Q: The target is an NlpC/P60 family protein from Alphaproteobacteria: MSATLAIGPGDAKIATVAKSVWDQAKGKPCTWEGHTTNGFDCSGFTMYVLQQAYPSRGLTFMTANSIFSSPNFIAVTGTPEVGDLICFRKGPEIPYDHVGIVYDTTHWIGSQSSTGVALVSLDDFFWSKKPHFFIRLVKAIS

The starting minibinder is: SKRRERLRAAAFASTKAGLSGKFKLADEALKNGDLESAEILAAFILFVVTQYYEAIAENKRPLSKAEKKYKKEFAVRYGKLMKRIN

In silico complex, binder last:
């Protein structure tokens, strides 16, 4: 059922691809034509991972706020699952301006401008205290 | 300050575009008799708009003229959607 599938379990493939992208960025500078892994911003990393995981979906690069509001995602109201996105509220100008990927049951992975791609604990005392919520990529809704 | 205004306008525009897309999907679901999908989309539409305006209020930022206007337009469009679902 499309509605049931839209609310179904998290998509672990997204986290697997995130690990691959993270490993590639750690091993050497990106020289890939038309794209770069040198200095991913948060939404750049997230959308690159989704594009790699689902190349036929035609997903385009979006800002964190555009990701939050995009019809490609649905809100997760229960416990977040591997492959879900975590969206953070930061400031008054842009309500949602940071995004990452739930990597496992205890961490999300994201790109912070000064550190690059890194794992962050879901209990991190800085990030966990910021208003945040989770969204999930839907397969039946484009 | 001009940079901040452009960022606010871009965020507002992207939020409206995302909501418009969700409304279209909900309309399509209703045309296909898929009430369950329409209800799920309607809930997400309300969640997105609520989070947008709550973020502004929490930061004690006044609404722009466009944001005030959209809030009224949203209420009308959302009300029509909910009547079709109910």
């Amino acid at each position: 059922m499309s509605a049931t599938l839209a609310i179904g379990p998290g998509d672990a493939k997204i986290a697997t691809v995130a690990k691959s992208v993270w490993d590639q960025a750690k091993g050497k500078p990106c020289t890939w034509e038309g794209h770069t892994t040198n200095g991913f911003d948060c939404s750049g990393f997230t959308m690159y991972v989704l594009q790699q995981a689902y190349p036929s979906r035609g997903l385009t690069f979006m800002t964190a706020n555009s990701i939050f509001s995009s019809p490609n995602f649905i809100a997760v109201t229960g416990t977040p699952e591997v492959g879900d996105l975590i969206c953070f509220r930061k400031g008054p100008e842009i309500p949602y301006d940071h995004v990452g990927i739930v990597y496992d049951t205890t961490h999300w992975i994201g790109s912070q401008s000064s550190t690059g791609v890194a794992l962050v604990s879901l209990d991190d005392f800085f990030w966990s205290k910021k208003p945040h919520f989770f969204i999930r990529l839907v397969k039946a809704i484009s | 300050s001009k940079r901040r205004e452009r960022l606010r306008a871009a965020a507002f525009a992207s939020t409206k575009a995302g909501l418009s897309g969700k409304f279209k999907l909900a309309d399509e679901a209703l045309k296909n008799g898929d009430l369950e999908s329409a209800e799920i989309l309607a809930a997400f539409i309300l969640f997105v708009v609520t989070q947008y305006y709550e973020a502004i209020a929490e930061n004690k930022r006044p609404l722009s003229k466009a944001e005030k206007k959209y809030k009224k337009e949203f209420a009308v469009r959302y009300g029509k959607l909910m009547k079709r679902i109910n």

A: All structures and binding effects here are computed, not measured.

Q: The first step is G18Q. What happens?

A: Gly18, in the binder's first helix, only grazes target Ser69 and Pro71. Predicted affinity decreases. The variant cannot be placed reliably, but there may be little room for a side chain here.

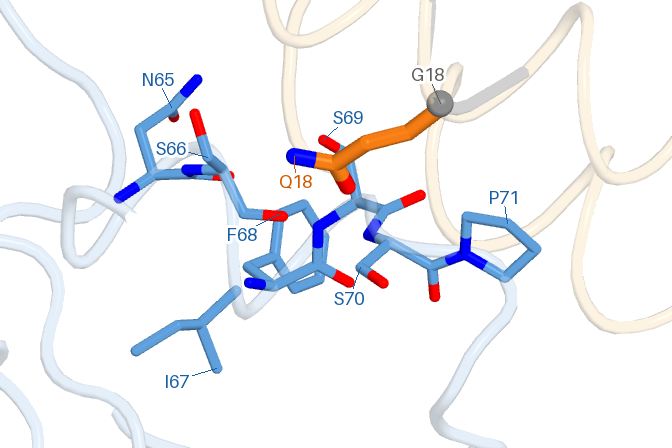
G18Q overlaid on the earlier pose near target Ser69 and Pro71, with the old residue gray, the new orange and the target blue. Each close-up shows one of several predicted models, with close polar atoms joined by dashes; the discussion ignores those that don't recur across predictions.

Q: And E28K, further along that helix?

A: Glu28 has no steady target contact. Computed binding goes up sharply, making this the running best. Lys28 hydrogen-bonds to the backbone of target Ser142, while binder Ala29 and Asp34 reach target Thr4. Ser142 ends the chain shown, so a positive charge may suit its carboxylate.

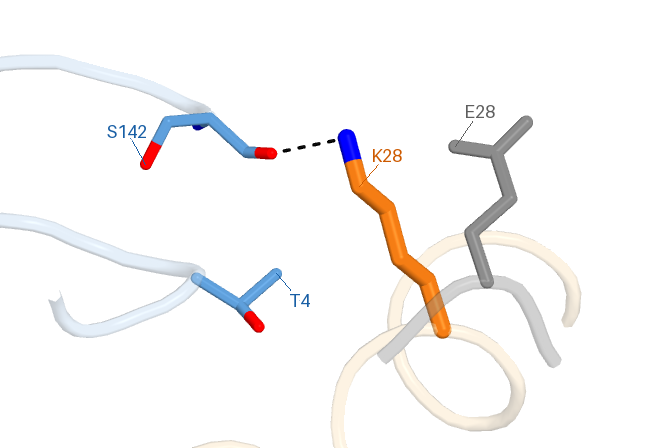
E28K with target Thr4 and Ser142.

Q: What does R8K/L41M do on top of that?

A: Arg8 forms a salt bridge with target Glu93, and Leu41, in the second helix, rests against target Leu5. The pair comes out far behind in the prediction. Both replacements touch the same partners, but the bridge is gone. That loss or methionine's greater flexibility could be responsible.

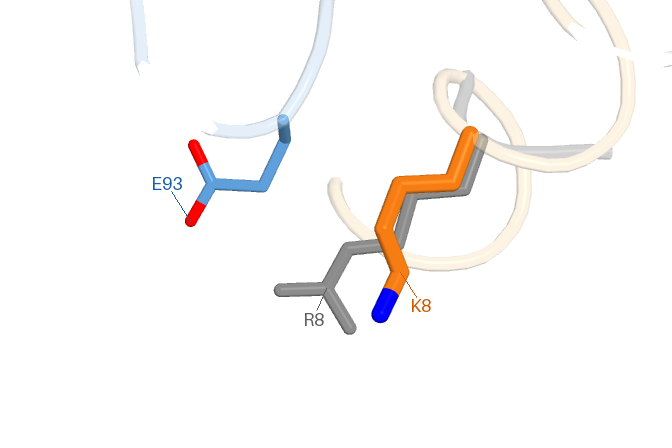
R8K with target Glu93.

Q: What about R8K/K28Y?

A: Arg8 pairs with target Glu93, and Lys28 bonds to target Ser142. This step is predicted to be deleterious. Tyr28 keeps the backbone bond and touches target Thr4, while Lys8 again makes no salt bridge. Weaker charge pairing at either site is a possible cause.

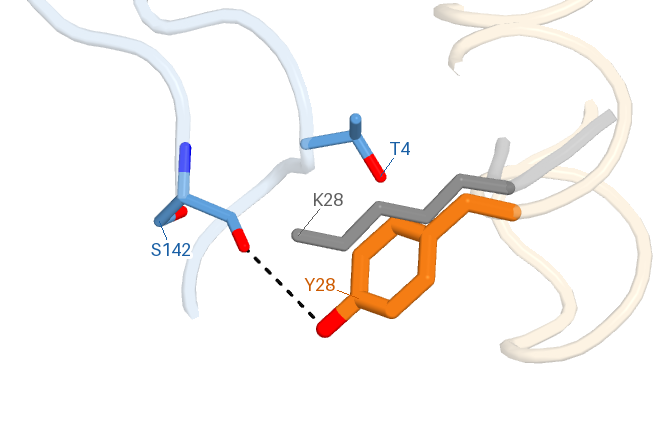
K28Y with target Thr4 and Ser142.

Q: How does Q51Y/Y52I fare, in the second helix?

A: Gln51 lies against target Phe68 and Tyr96, hydrogen-bonding to the latter, and Tyr52 meets target Pro95. Predicted affinity decreases steeply. Tyr51 touches target Pro95 and Tyr96 without that bond, and Ile52 stays on the proline. Losing either the amide at 51 or the ring at 52 may matter.

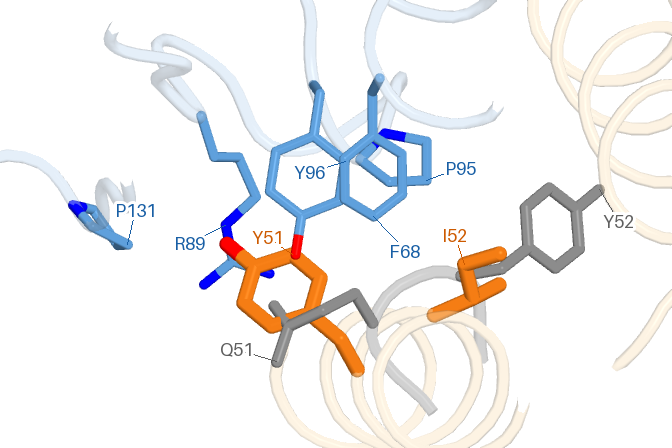
Q51Y/Y52I with target Phe68, Arg89, Pro95 and Tyr96.

Q: And R8Q/A11I?

A: Arg8 bridges to target Glu93, while Ala11 touches target Ile94 and makes a backbone hydrogen bond with target Asn65. The variant is much less likely to bind, by the model. No dependable arrangement emerges. Glutamine lacks the charge, and isoleucine might crowd a close approach.

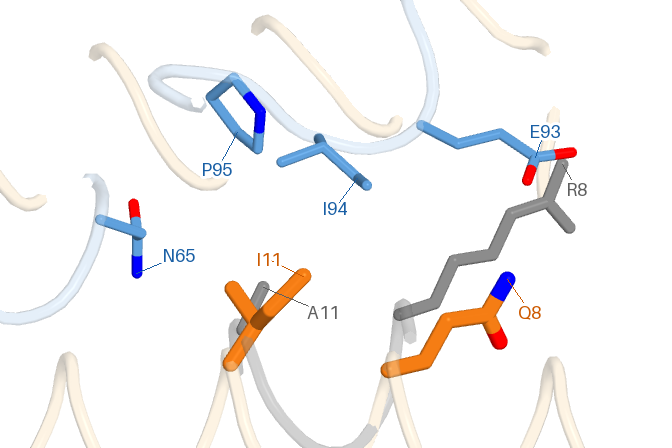
R8Q/A11I with target Asn65, Glu93 and Ile94.

Q: What comes of L41Y?

A: Leu41 sits against target Leu5. Computed binding drops a long way. Tyr41 still reaches that leucine, but binder Lys22, Leu25 and Ala29 lose their packing with target Ser69, Ile141 and Thr4, respectively. The larger ring may nudge the neighboring helix away.

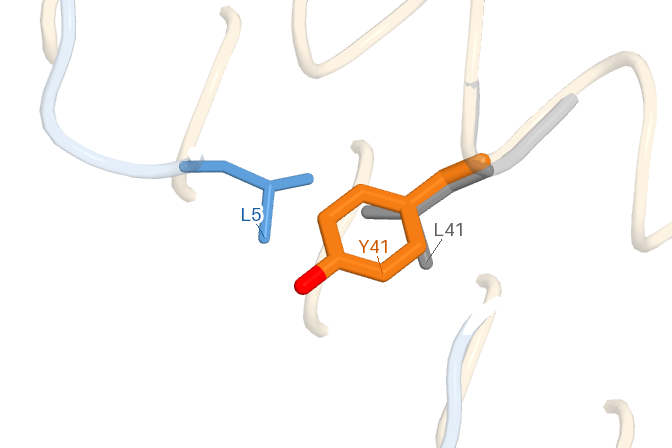
L41Y with target Leu5.

Q: How about S14E/V48L?

A: Ser14, in the first helix, hydrogen-bonds to target Asn65, and Val48, in the second, contacts target Phe68 and Ser69. The pair is predicted to be beneficial and joins Lys28 in the running best. Glu14 bonds to both Thr63 and Asn65 of the target, while Leu48 keeps valine's partners. Glutamate's longer reach is a plausible reason, though the edits are not separated here.

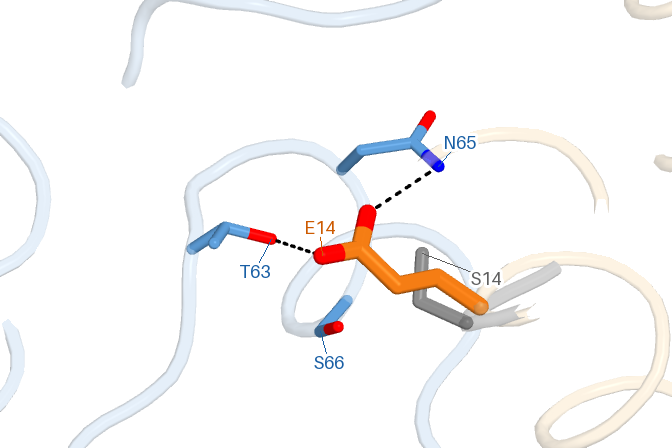
S14E with target Thr63, Asn65 and Ser66.

Q: What follows from E14P/Y52E?

A: Glu14 holds target Thr63 and Asn65, and Tyr52 covers target Pro95. Predicted affinity decreases greatly, and the placement becomes uncertain. Proline probably disturbs the helix, and glutamate is a poor partner for a nonpolar ring.

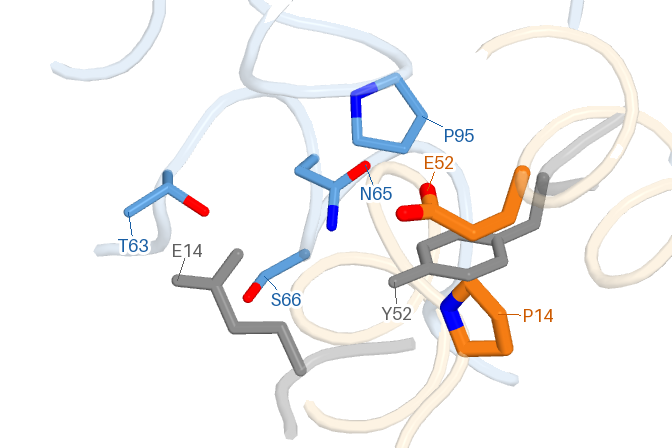
E14P/Y52E overlaid on the earlier pose, with target Thr63, Asn65 and Pro95.

Q: And I40F?

A: Ile40, in the second helix, touches target Ile7. The edit comes out behind in the prediction. Phe40 keeps that contact, but binder Ser37 stops packing against target Leu5, suggesting that the ring unsettles the local fit.

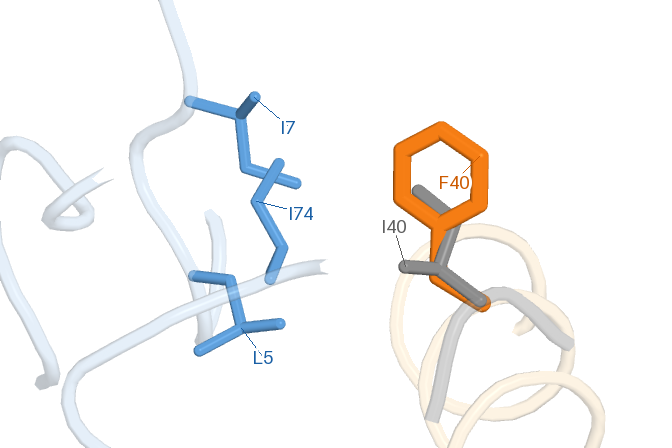
I40F with target Leu5, Ile7 and Ile74.

Q: What does A10K/Y52F do?

A: Ala10, in the first helix, has no consistent partner, and Tyr52 lies on target Pro95. Computed binding goes up, so both edits carry forward. Lys10 just brushes target Thr63, Phe52 stays on the proline, and binder Ile40 and Gln51 gain contact with target Ile74 and Phe68, respectively. The tyrosine hydroxyl seems dispensable, but neither edit can be credited alone.

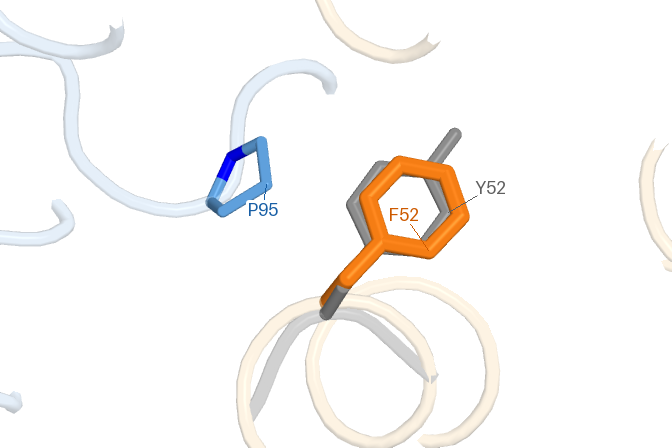
Y52F with target Pro95.

Q: What about G18V/Q51G?

A: Gly18 skims target Ser69 and Pro71. Gln51 nestles against target Phe68 and Tyr96 and hydrogen-bonds to target Arg89 and Tyr96. The step is predicted to be strongly deleterious. With no trustworthy complex, the reasons are tentative: valine may crowd position 18, and glycine removes a well-connected side chain while loosening the helix.

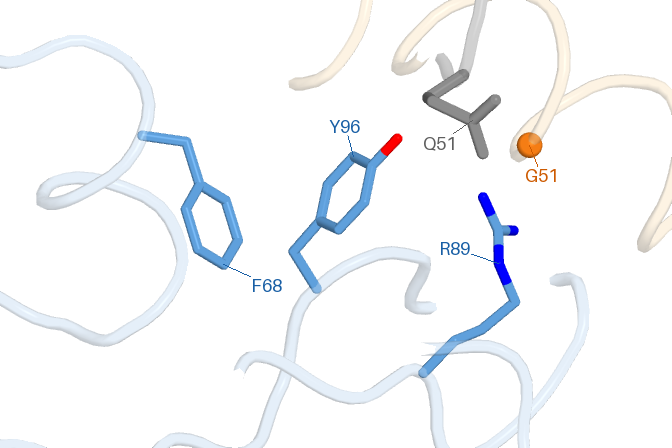
Q51G with target Phe68, Arg89 and Tyr96.

Q: And R4H/T15E, in the first helix?

A: Arg4 touches target Glu93, and Thr15 hydrogen-bonds to target Asn65 in the starting design. This variant falls far behind in the prediction. Its contacts are unresolved, though both edits make the helix less positive, which might be unwelcome near target Glu93.

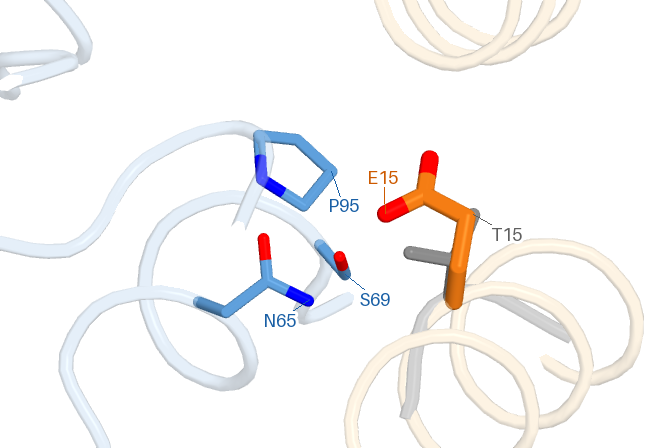
T15E overlaid on the earlier pose, with target Asn65, Ser69 and Pro95.

Q: How does L48V/A55I fare?

A: Leu48 meets target Phe68 and Ser69, and Ala55, further along the second helix, touches target Arg89. Predicted affinity increases, and this becomes the running best. The restored Val48 keeps the same partners, while Ile55 spans Arg89, Glu93, Ile94 and Pro95 in a target loop. Better filling of that loop is the likely gain, though it is not isolated. Binder Arg8 loses its salt bridge, so that bond appears not to be essential.

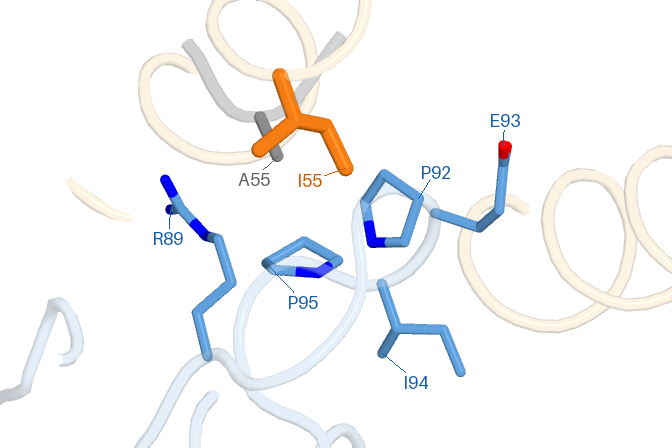
A55I with target Arg89 and Pro92 through Pro95.

Q: What happens with G33I/I55Y?

A: Gly33, in a binder loop, has no steady partner, and Ile55 lies against the target loop. Computed binding goes down. Ile33 makes no lasting contact either. Tyr55 adds hydrogen bonds to the target backbone at Pro92, Glu93 and Ile94, yet binder Phe44 loses target Phe133 and Ile135. The ring may shift the helix, or the binder loop may need glycine's flexibility.

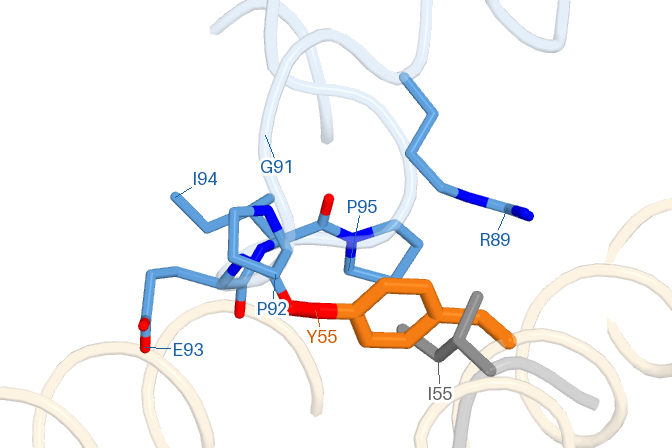
I55Y with target Arg89 and Gly91 through Pro95.

Q: And E14R/N59Q?

A: Glu14 bonds to target Thr63 and Asn65, and Asn59, late in the second helix, to the backbone of target Pro92. By the model, binding is far less likely. No reliable pose shows why, but either longer side chain could overshoot its partners.

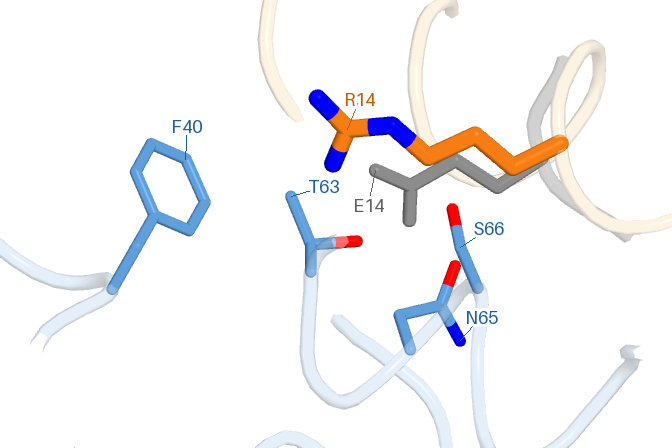
E14R with target Thr63, Asn65 and Ser66.

Q: What about I55F alone?

A: Ile55 contacts target Arg89 and Glu93 through Pro95. The edit is predicted to be deleterious. Phe55 also reaches target Pro92, but binder Leu25 and Phe44 lose target Pro71 and Phe68, respectively. As with tyrosine, a ring here seems to gain local contact at the expense of packing elsewhere.

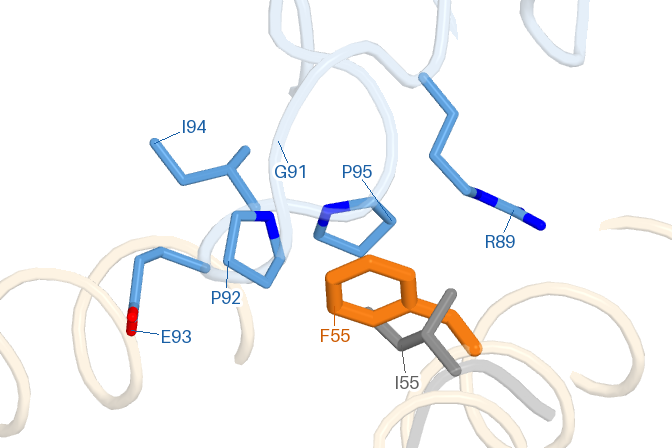
I55F with target Arg89 and Gly91 through Pro95.

Q: And F47E?

A: Phe47, in the second helix, leans on target Phe68 and Phe133. The edit is predicted to be roughly neutral and is not kept. Glu47 retains only target Phe133, while binder Leu7 and Asn59 gain packing with target Ile94 and Pro92. The contacts do not clearly explain why a charge is tolerated.

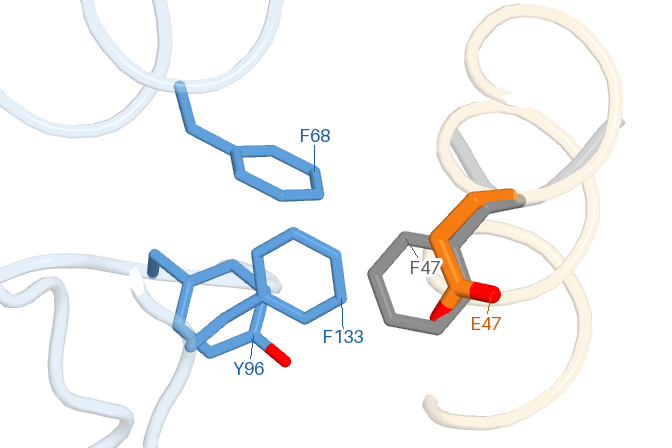
F47E with target Phe68, Tyr96 and Phe133.

Q: Which design is best overall?

A: The one carrying A10K/S14E/E28K/Y52F/A55I, which comes out far ahead of the start in the prediction: SKRRERLRAKAFAETKAGLSGKFKLADKALKNGDLESAEILAAFILFVVTQFYEIIAENKRPLSKAEKKYKKEFAVRYGKLMKRIN

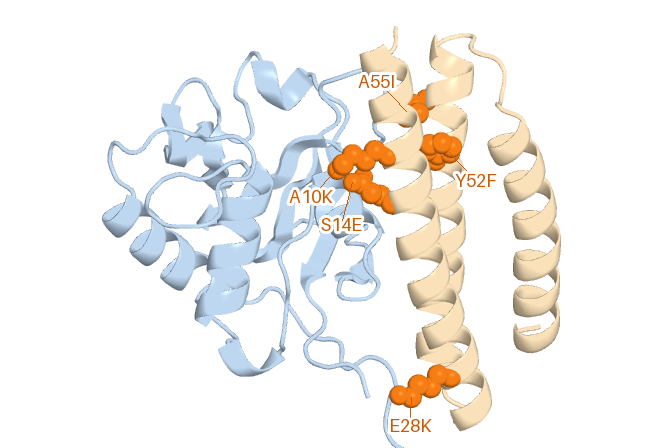
The final complex, with the target pale blue, the binder pale orange and side chains differing from the start as orange spheres.

Q: What does this target want from a binder?

A: The predictions favor lysine at binder position 28, beside target Ser142, the clearest single gain. With less certainty, since they arrive in paired edits, they favor glutamate at 14 for target Thr63 and Asn65, phenylalanine at 52 for target Pro95, and isoleucine at 55 for the surrounding loop. The modelled interface also rests on nonpolar binder residues, Leu41 against target Leu5 and Phe44 and Val48 around target Phe68, and on binder Gln51 bonding to target Arg89 and Tyr96.

They favor keeping glycine at 18 and avoiding aromatic rings at 40, 41 and 55. Paired edits also caution against proline or arginine at 14 and against replacing Gln51. Extra contacts at one position appear worthwhile only when the rest of the interface stays seated.